The target was a DUF3791 domain-containing protein from the FCB group.

Target sequence: MDKYRIPYLNMIVRKFAERYSLTLQNAFEYLLKFGGMKYLIDFYEIEHTLPIEDTLDELAATCCDAGGSIK

Starting nanobody, numbered sequentially along its chain: QVQLVESGGGLVQVGGSLRLSCVVSGSIFDTSIVGWYRQAPGKRREMVADINSTGAIRYAGSVKGRFTISRDNAKKTSYLQMNNVKPEDTGVYYCRLRLSGNYWGQGTQVTVSS

All structures and binding effects described here were predicted by computation, and none was measured.

## Mutant 1: R96→Q

The R96→Q mutant was a weaker predicted binder than the starting design, which remained the reference. The edit removed a positive charge from the binder's CDR3, but neither design could be placed reliably on the target, so no contact explained the loss.

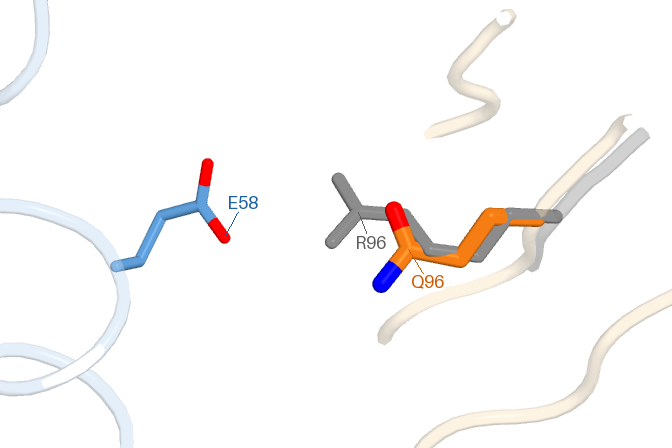
R96→Q near target E58, with the old side chain gray, the new one orange and the target residue blue. The close-ups each come from a single predicted structure, whose polar contacts are dashed; a bond that most other predictions lack is treated as absent in the text.

## Mutant 2: I33→L/N52→A/T54→S

With I33→L/N52→A/T54→S, predicted binding was greatly enhanced, and this mutant became the reference. A defined pose emerged, in which binder L33 in CDR1 and A52 in CDR2 lay against target F43, while binder S54 grazed target E45. A small, nonpolar alanine may have suited the aromatic ring better than asparagine had, although the three edits shared the credit.

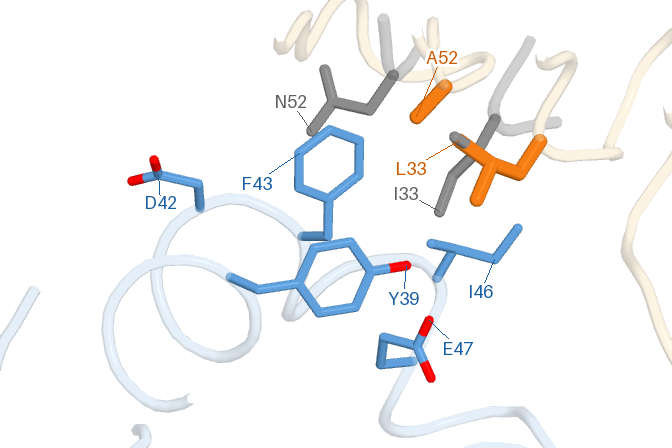
I33→L and N52→A beside target Y39, D42, F43, I46 and E47.

## Mutant 3: D50→E

According to the prediction, D50→E made the binder far worse at holding the target, and the edit was dropped. In CDR2, D50 had rested on target F43, close to the like charge of target E58. Glutamate lost the packing and kept the repulsion, suggesting that a longer acid fitted poorly here.

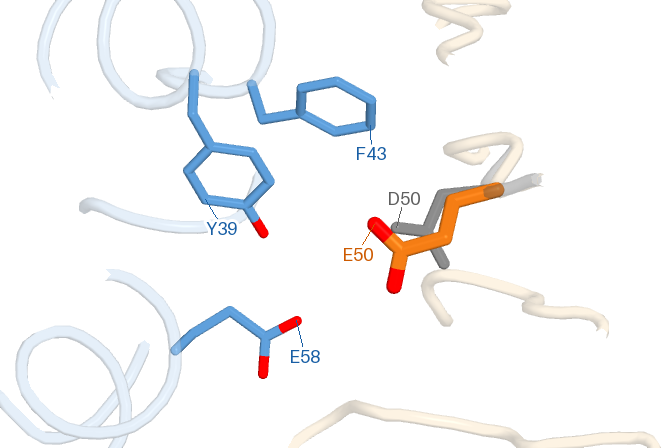
D50→E near target Y39, F43 and E58.

## Mutant 4: L99→A

Set against the reference, the L99→A mutant was a stronger predicted binder and took its place. Leucine and alanine at this CDR3 position both merely brushed target L50. The larger side chain apparently added little to the interface, but the contacts did not explain why trimming it helped.

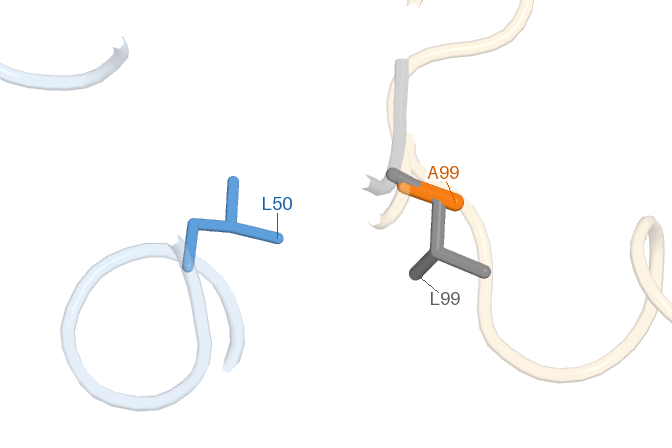
L99→A beside target L50.

## Mutant 5: A52→T/A56→I

In the presence of A52→T/A56→I, computed binding was diminished, and the reference stood. Both CDR2 positions still met target F43, and I56 also reached target D42, but binder S54 lost contact with target E45. The bulkier, β-branched side chains may have shifted the loop against the target helix.

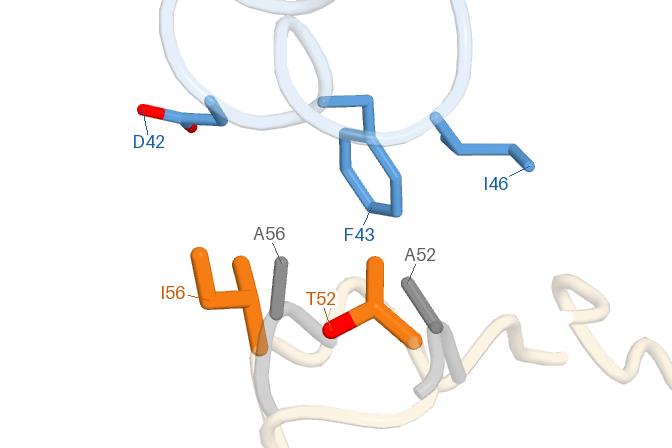
A52→T and A56→I against target D42, F43 and I46.

## Mutant 6: T31→P/N102→Q

T31→P/N102→Q was predicted to improve the binder's hold, and both edits were carried forward. In CDR1, P31 only skimmed target I46, as threonine had, while CDR3 position 102 made no lasting contact in either form. Elsewhere, binder A52 gained packing against target I46 and binder D50 left target F43. Proline may have stiffened CDR1 and resettled its neighbours, but its effect was not isolated.

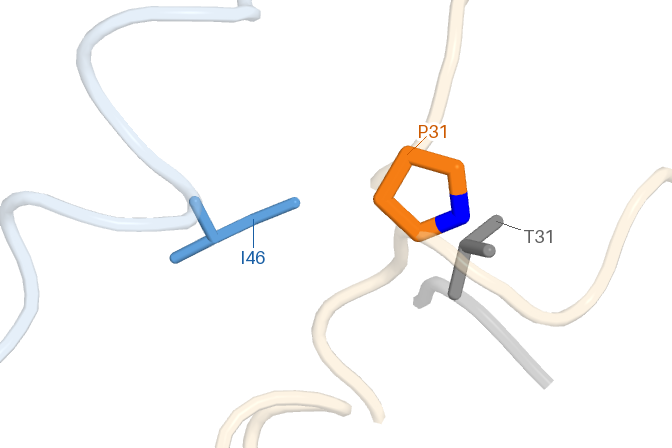
T31→P beside target I46.

## Mutant 7: S32→W/R58→S

The S32→W/R58→S mutant was modelled as a far weaker binder than the reference and was discarded. In CDR2, R58 had packed against target Y39 and F43, formed a salt bridge with target E58 and hydrogen-bonded to target T62. Serine kept only the F43 contact, and W32 in CDR1, despite its size, hardly reached target I46. Binder P31 and L33 gained packing on I46, and binder Y37 a hydrogen bond to target E58, but these apparently could not replace the arginine.

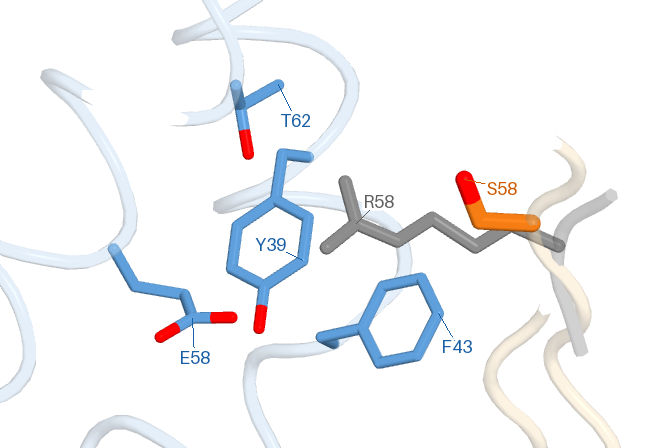
R58→S among target Y39, F43, E58 and T62.

## Mutant 8: L33→I/D50→E/A56→G

With L33→I/D50→E/A56→G, predicted binding fell, and the reference was retained. Binder I33 added target I46 to the existing contact with F43, whereas G56, lacking alanine's methyl group, nearly let go of that ring. Binder E50 still faced the negative charge of target E58. Having been unfavorable alone, the glutamate was a likely contributor.

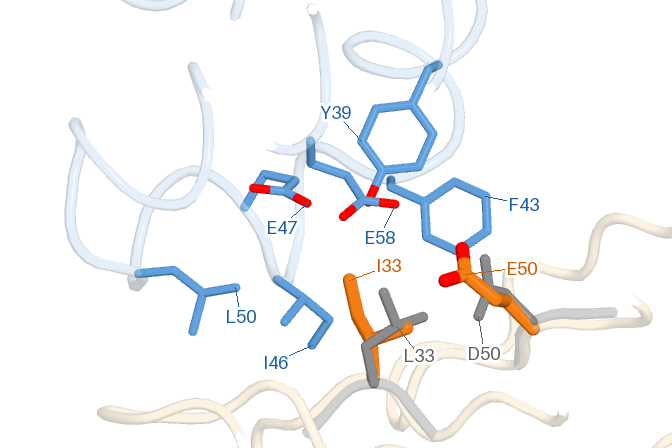
L33→I and D50→E near target F43, I46, E47 and E58.

## Mutant 9: R58→S/R96→E

By the prediction, R58→S/R96→E left the binder much worse at holding the target, and neither edit was kept. No reliable pose remained. Both arginines had formed salt bridges with target E58, so removing one charge and reversing the other plausibly turned attraction into repulsion.

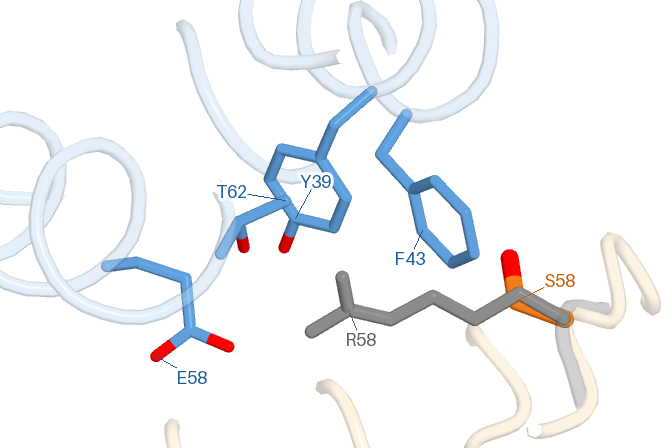
R58→S laid onto the earlier design's pose, near target Y39, F43, E58 and T62.

## Mutant 10: A52→S/R98→V

Compared with the reference, the A52→S/R98→V mutant was a far weaker predicted binder, with no dependable pose, and was set aside. In CDR3, R98 had formed salt bridges with target E47 and E58, packed against target L50 and E58, and hydrogen-bonded to target Y39 and the backbone of target D54. Valine offered neither the charge nor the reach for that network. Serine also put a hydroxyl where binder A52 had met target F43 and I46, so either edit could have contributed.

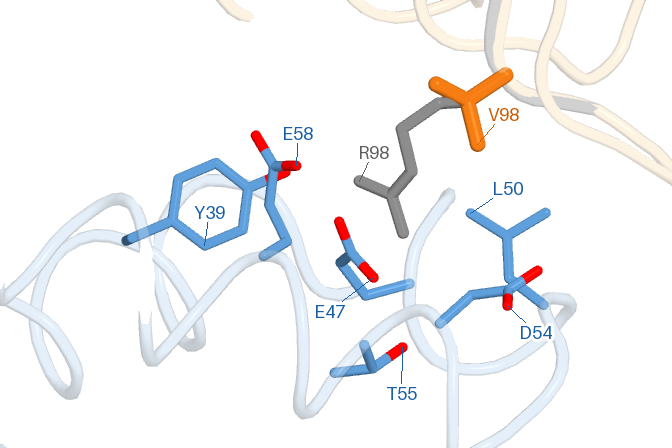
R98→V laid onto the earlier design's pose, among target Y39, E47, L50, D54 and E58.

## Mutant 11: D30→S/L33→I

In the presence of D30→S/L33→I, modelled binding was enhanced, giving a new reference. The restored I33 packed against target F43, I46 and E47, where leucine had met only F43. Binder D50 regained target F43, and binder S54 settled against target I46. Position 30 in CDR1 made no persistent contact before or after, though shedding a negative charge may have helped near an acidic target. The two effects could not be separated.

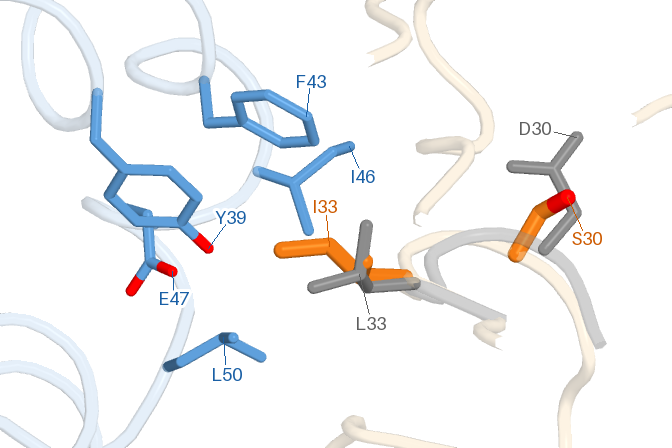
D30→S and L33→I, shown with target F43, I46, E47 and L50.

## Mutant 12: A99→L/S100→K

According to the prediction, A99→L/S100→K made the binder neither clearly better nor worse at holding the target, so the reference stayed. In CDR3, L99 grazed target L50 and P51, as alanine had, and also target D54. Binder K100 packed against P51, which serine had only brushed, and binder G101 gained a backbone hydrogen bond to target D54. These gains may have offset the return of leucine, previously the less favored residue.

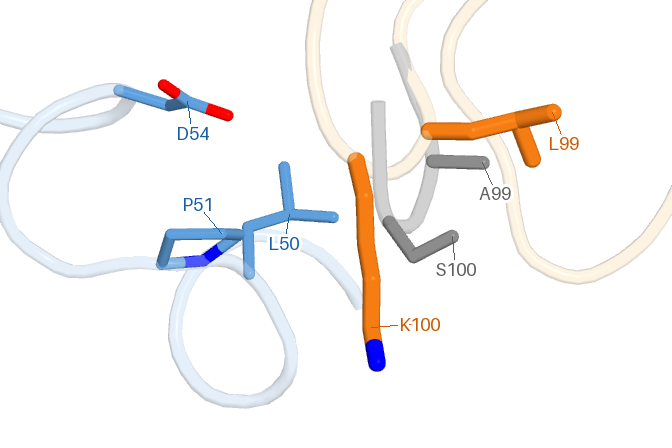
A99→L and S100→K beside target L50, P51 and D54.

## Mutant 13: R58→K/R96→N

The R58→K/R96→N mutant was computed to bind far more weakly than the reference and was not kept. Binder K58 packed against target F43 and T62 but lacked arginine's salt bridge, hydrogen bond and contact with target Y39. Binder N96 made no stable contact, and even the unedited R98 lost its bridge to target E58. Binder E46 also came near the like charge of target D65. The loss of all three bridges to E58 was the likeliest explanation.

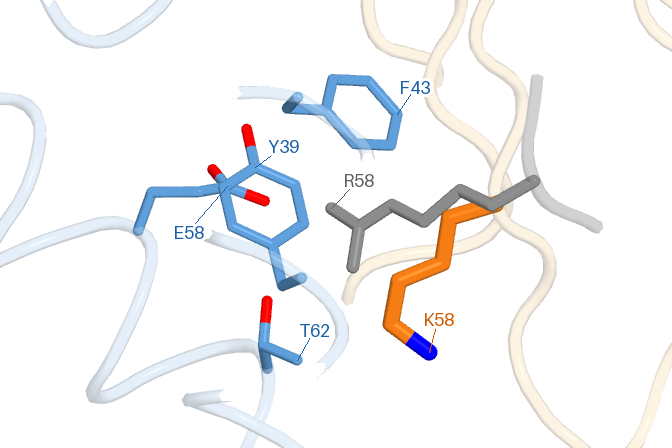
R58→K among target Y39, F43, E58 and T62.

## Mutant 14: A52→V/S54→A/R96→Y

With A52→V/S54→A/R96→Y, predicted binding dropped sharply, the pose became uncertain, and the edits were discarded. Tyrosine could not reproduce the salt bridge from binder R96 to target E58. Valine may also have crowded target F43 and I46, while alanine removed a hydroxyl beside target E45, but the share of each edit was unknown.

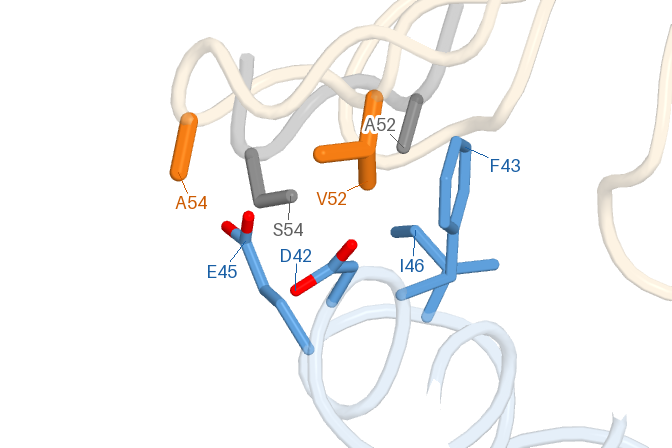
A52→V and S54→A laid onto the earlier design's pose, near target D42, F43, E45 and I46.

## Mutant 15: I57→Y/R96→K/R98→Y

I57→Y/R96→K/R98→Y was predicted to make the binder far worse at holding the target, and the reference stood. The mutant could not be positioned with confidence. In CDR2, I57 had only skimmed target F43, so the CDR3 edits were the more probable causes. Lysine kept the charge but not arginine's forked hydrogen-bonding group, and tyrosine offered no charge to target E47 or E58.

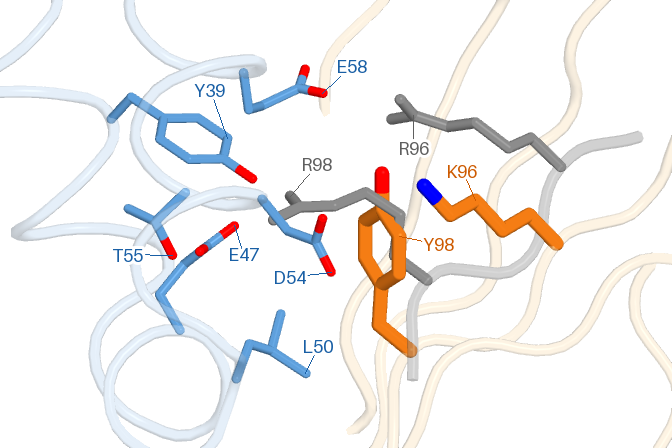
R96→K and R98→Y laid onto the earlier design's pose, among target Y39, E47, L50, D54 and E58.

## Mutant 16: S32→N/S54→K

Set against the reference, the S32→N/S54→K mutant was a weaker predicted binder and was dropped. Binder N32 grazed target I46 as serine had, but K54 gave up the packing of S54 against target E45 and I46. Binder I33 lost target E47 and binder R98 its hydrogen bond to target Y39, although P31 and R98 gained packing on target I46 and D54, respectively. Lysine was perhaps too long for this site, despite the nearby acid.

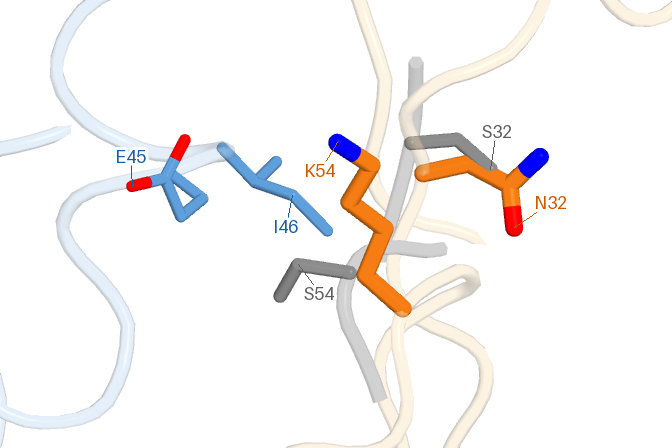
S32→N and S54→K near target E45 and I46.

## What the target asked of a binder

The best design overall was mutant 11, which differed from the start by D30→S/T31→P/N52→A/T54→S/L99→A/N102→Q. It was predicted to bind far better than the start, through a confidently modelled interface.

Final sequence: QVQLVESGGGLVQVGGSLRLSCVVSGSIFSPSIVGWYRQAPGKRREMVADIASSGAIRYAGSVKGRFTISRDNAKKTSYLQMNNVKPEDTGVYYCRLRASGQYWGQGTQVTVSS

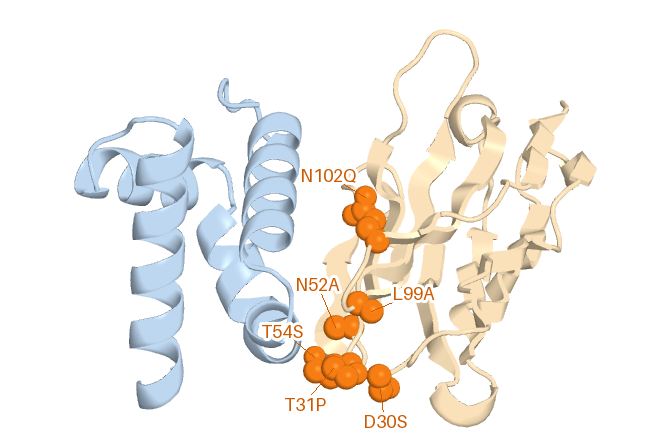
The final complex, with the target pale blue, the binder pale orange and the side chains that differ from the start as orange spheres.

The predictions favored arginine at binder positions 58, 96 and 98, all converging on target E58, with R58 and R98 also supplying packing and hydrogen bonds. Binder R44, in the framework, added a salt bridge to target D65 but was never varied. Around target F43 and I46, the favored surface was compact, with an aliphatic residue at binder position 33 (isoleucine in the best design), alanine at 52 and 56, and serine at 54. In single edits, aspartate was preferred to glutamate at binder position 50, and alanine to leucine at 99.

Above all, the predictions argued against replacing the three central arginines, even with lysine. They also disfavored a longer acid near target E58 and added bulk at binder positions 52, 54 and 56. Most of these changes came in combination, so the evidence was firmer for the overall pattern than for any one position: arginines for the target's acids, and small, close-fitting side chains for its hydrophobic patch.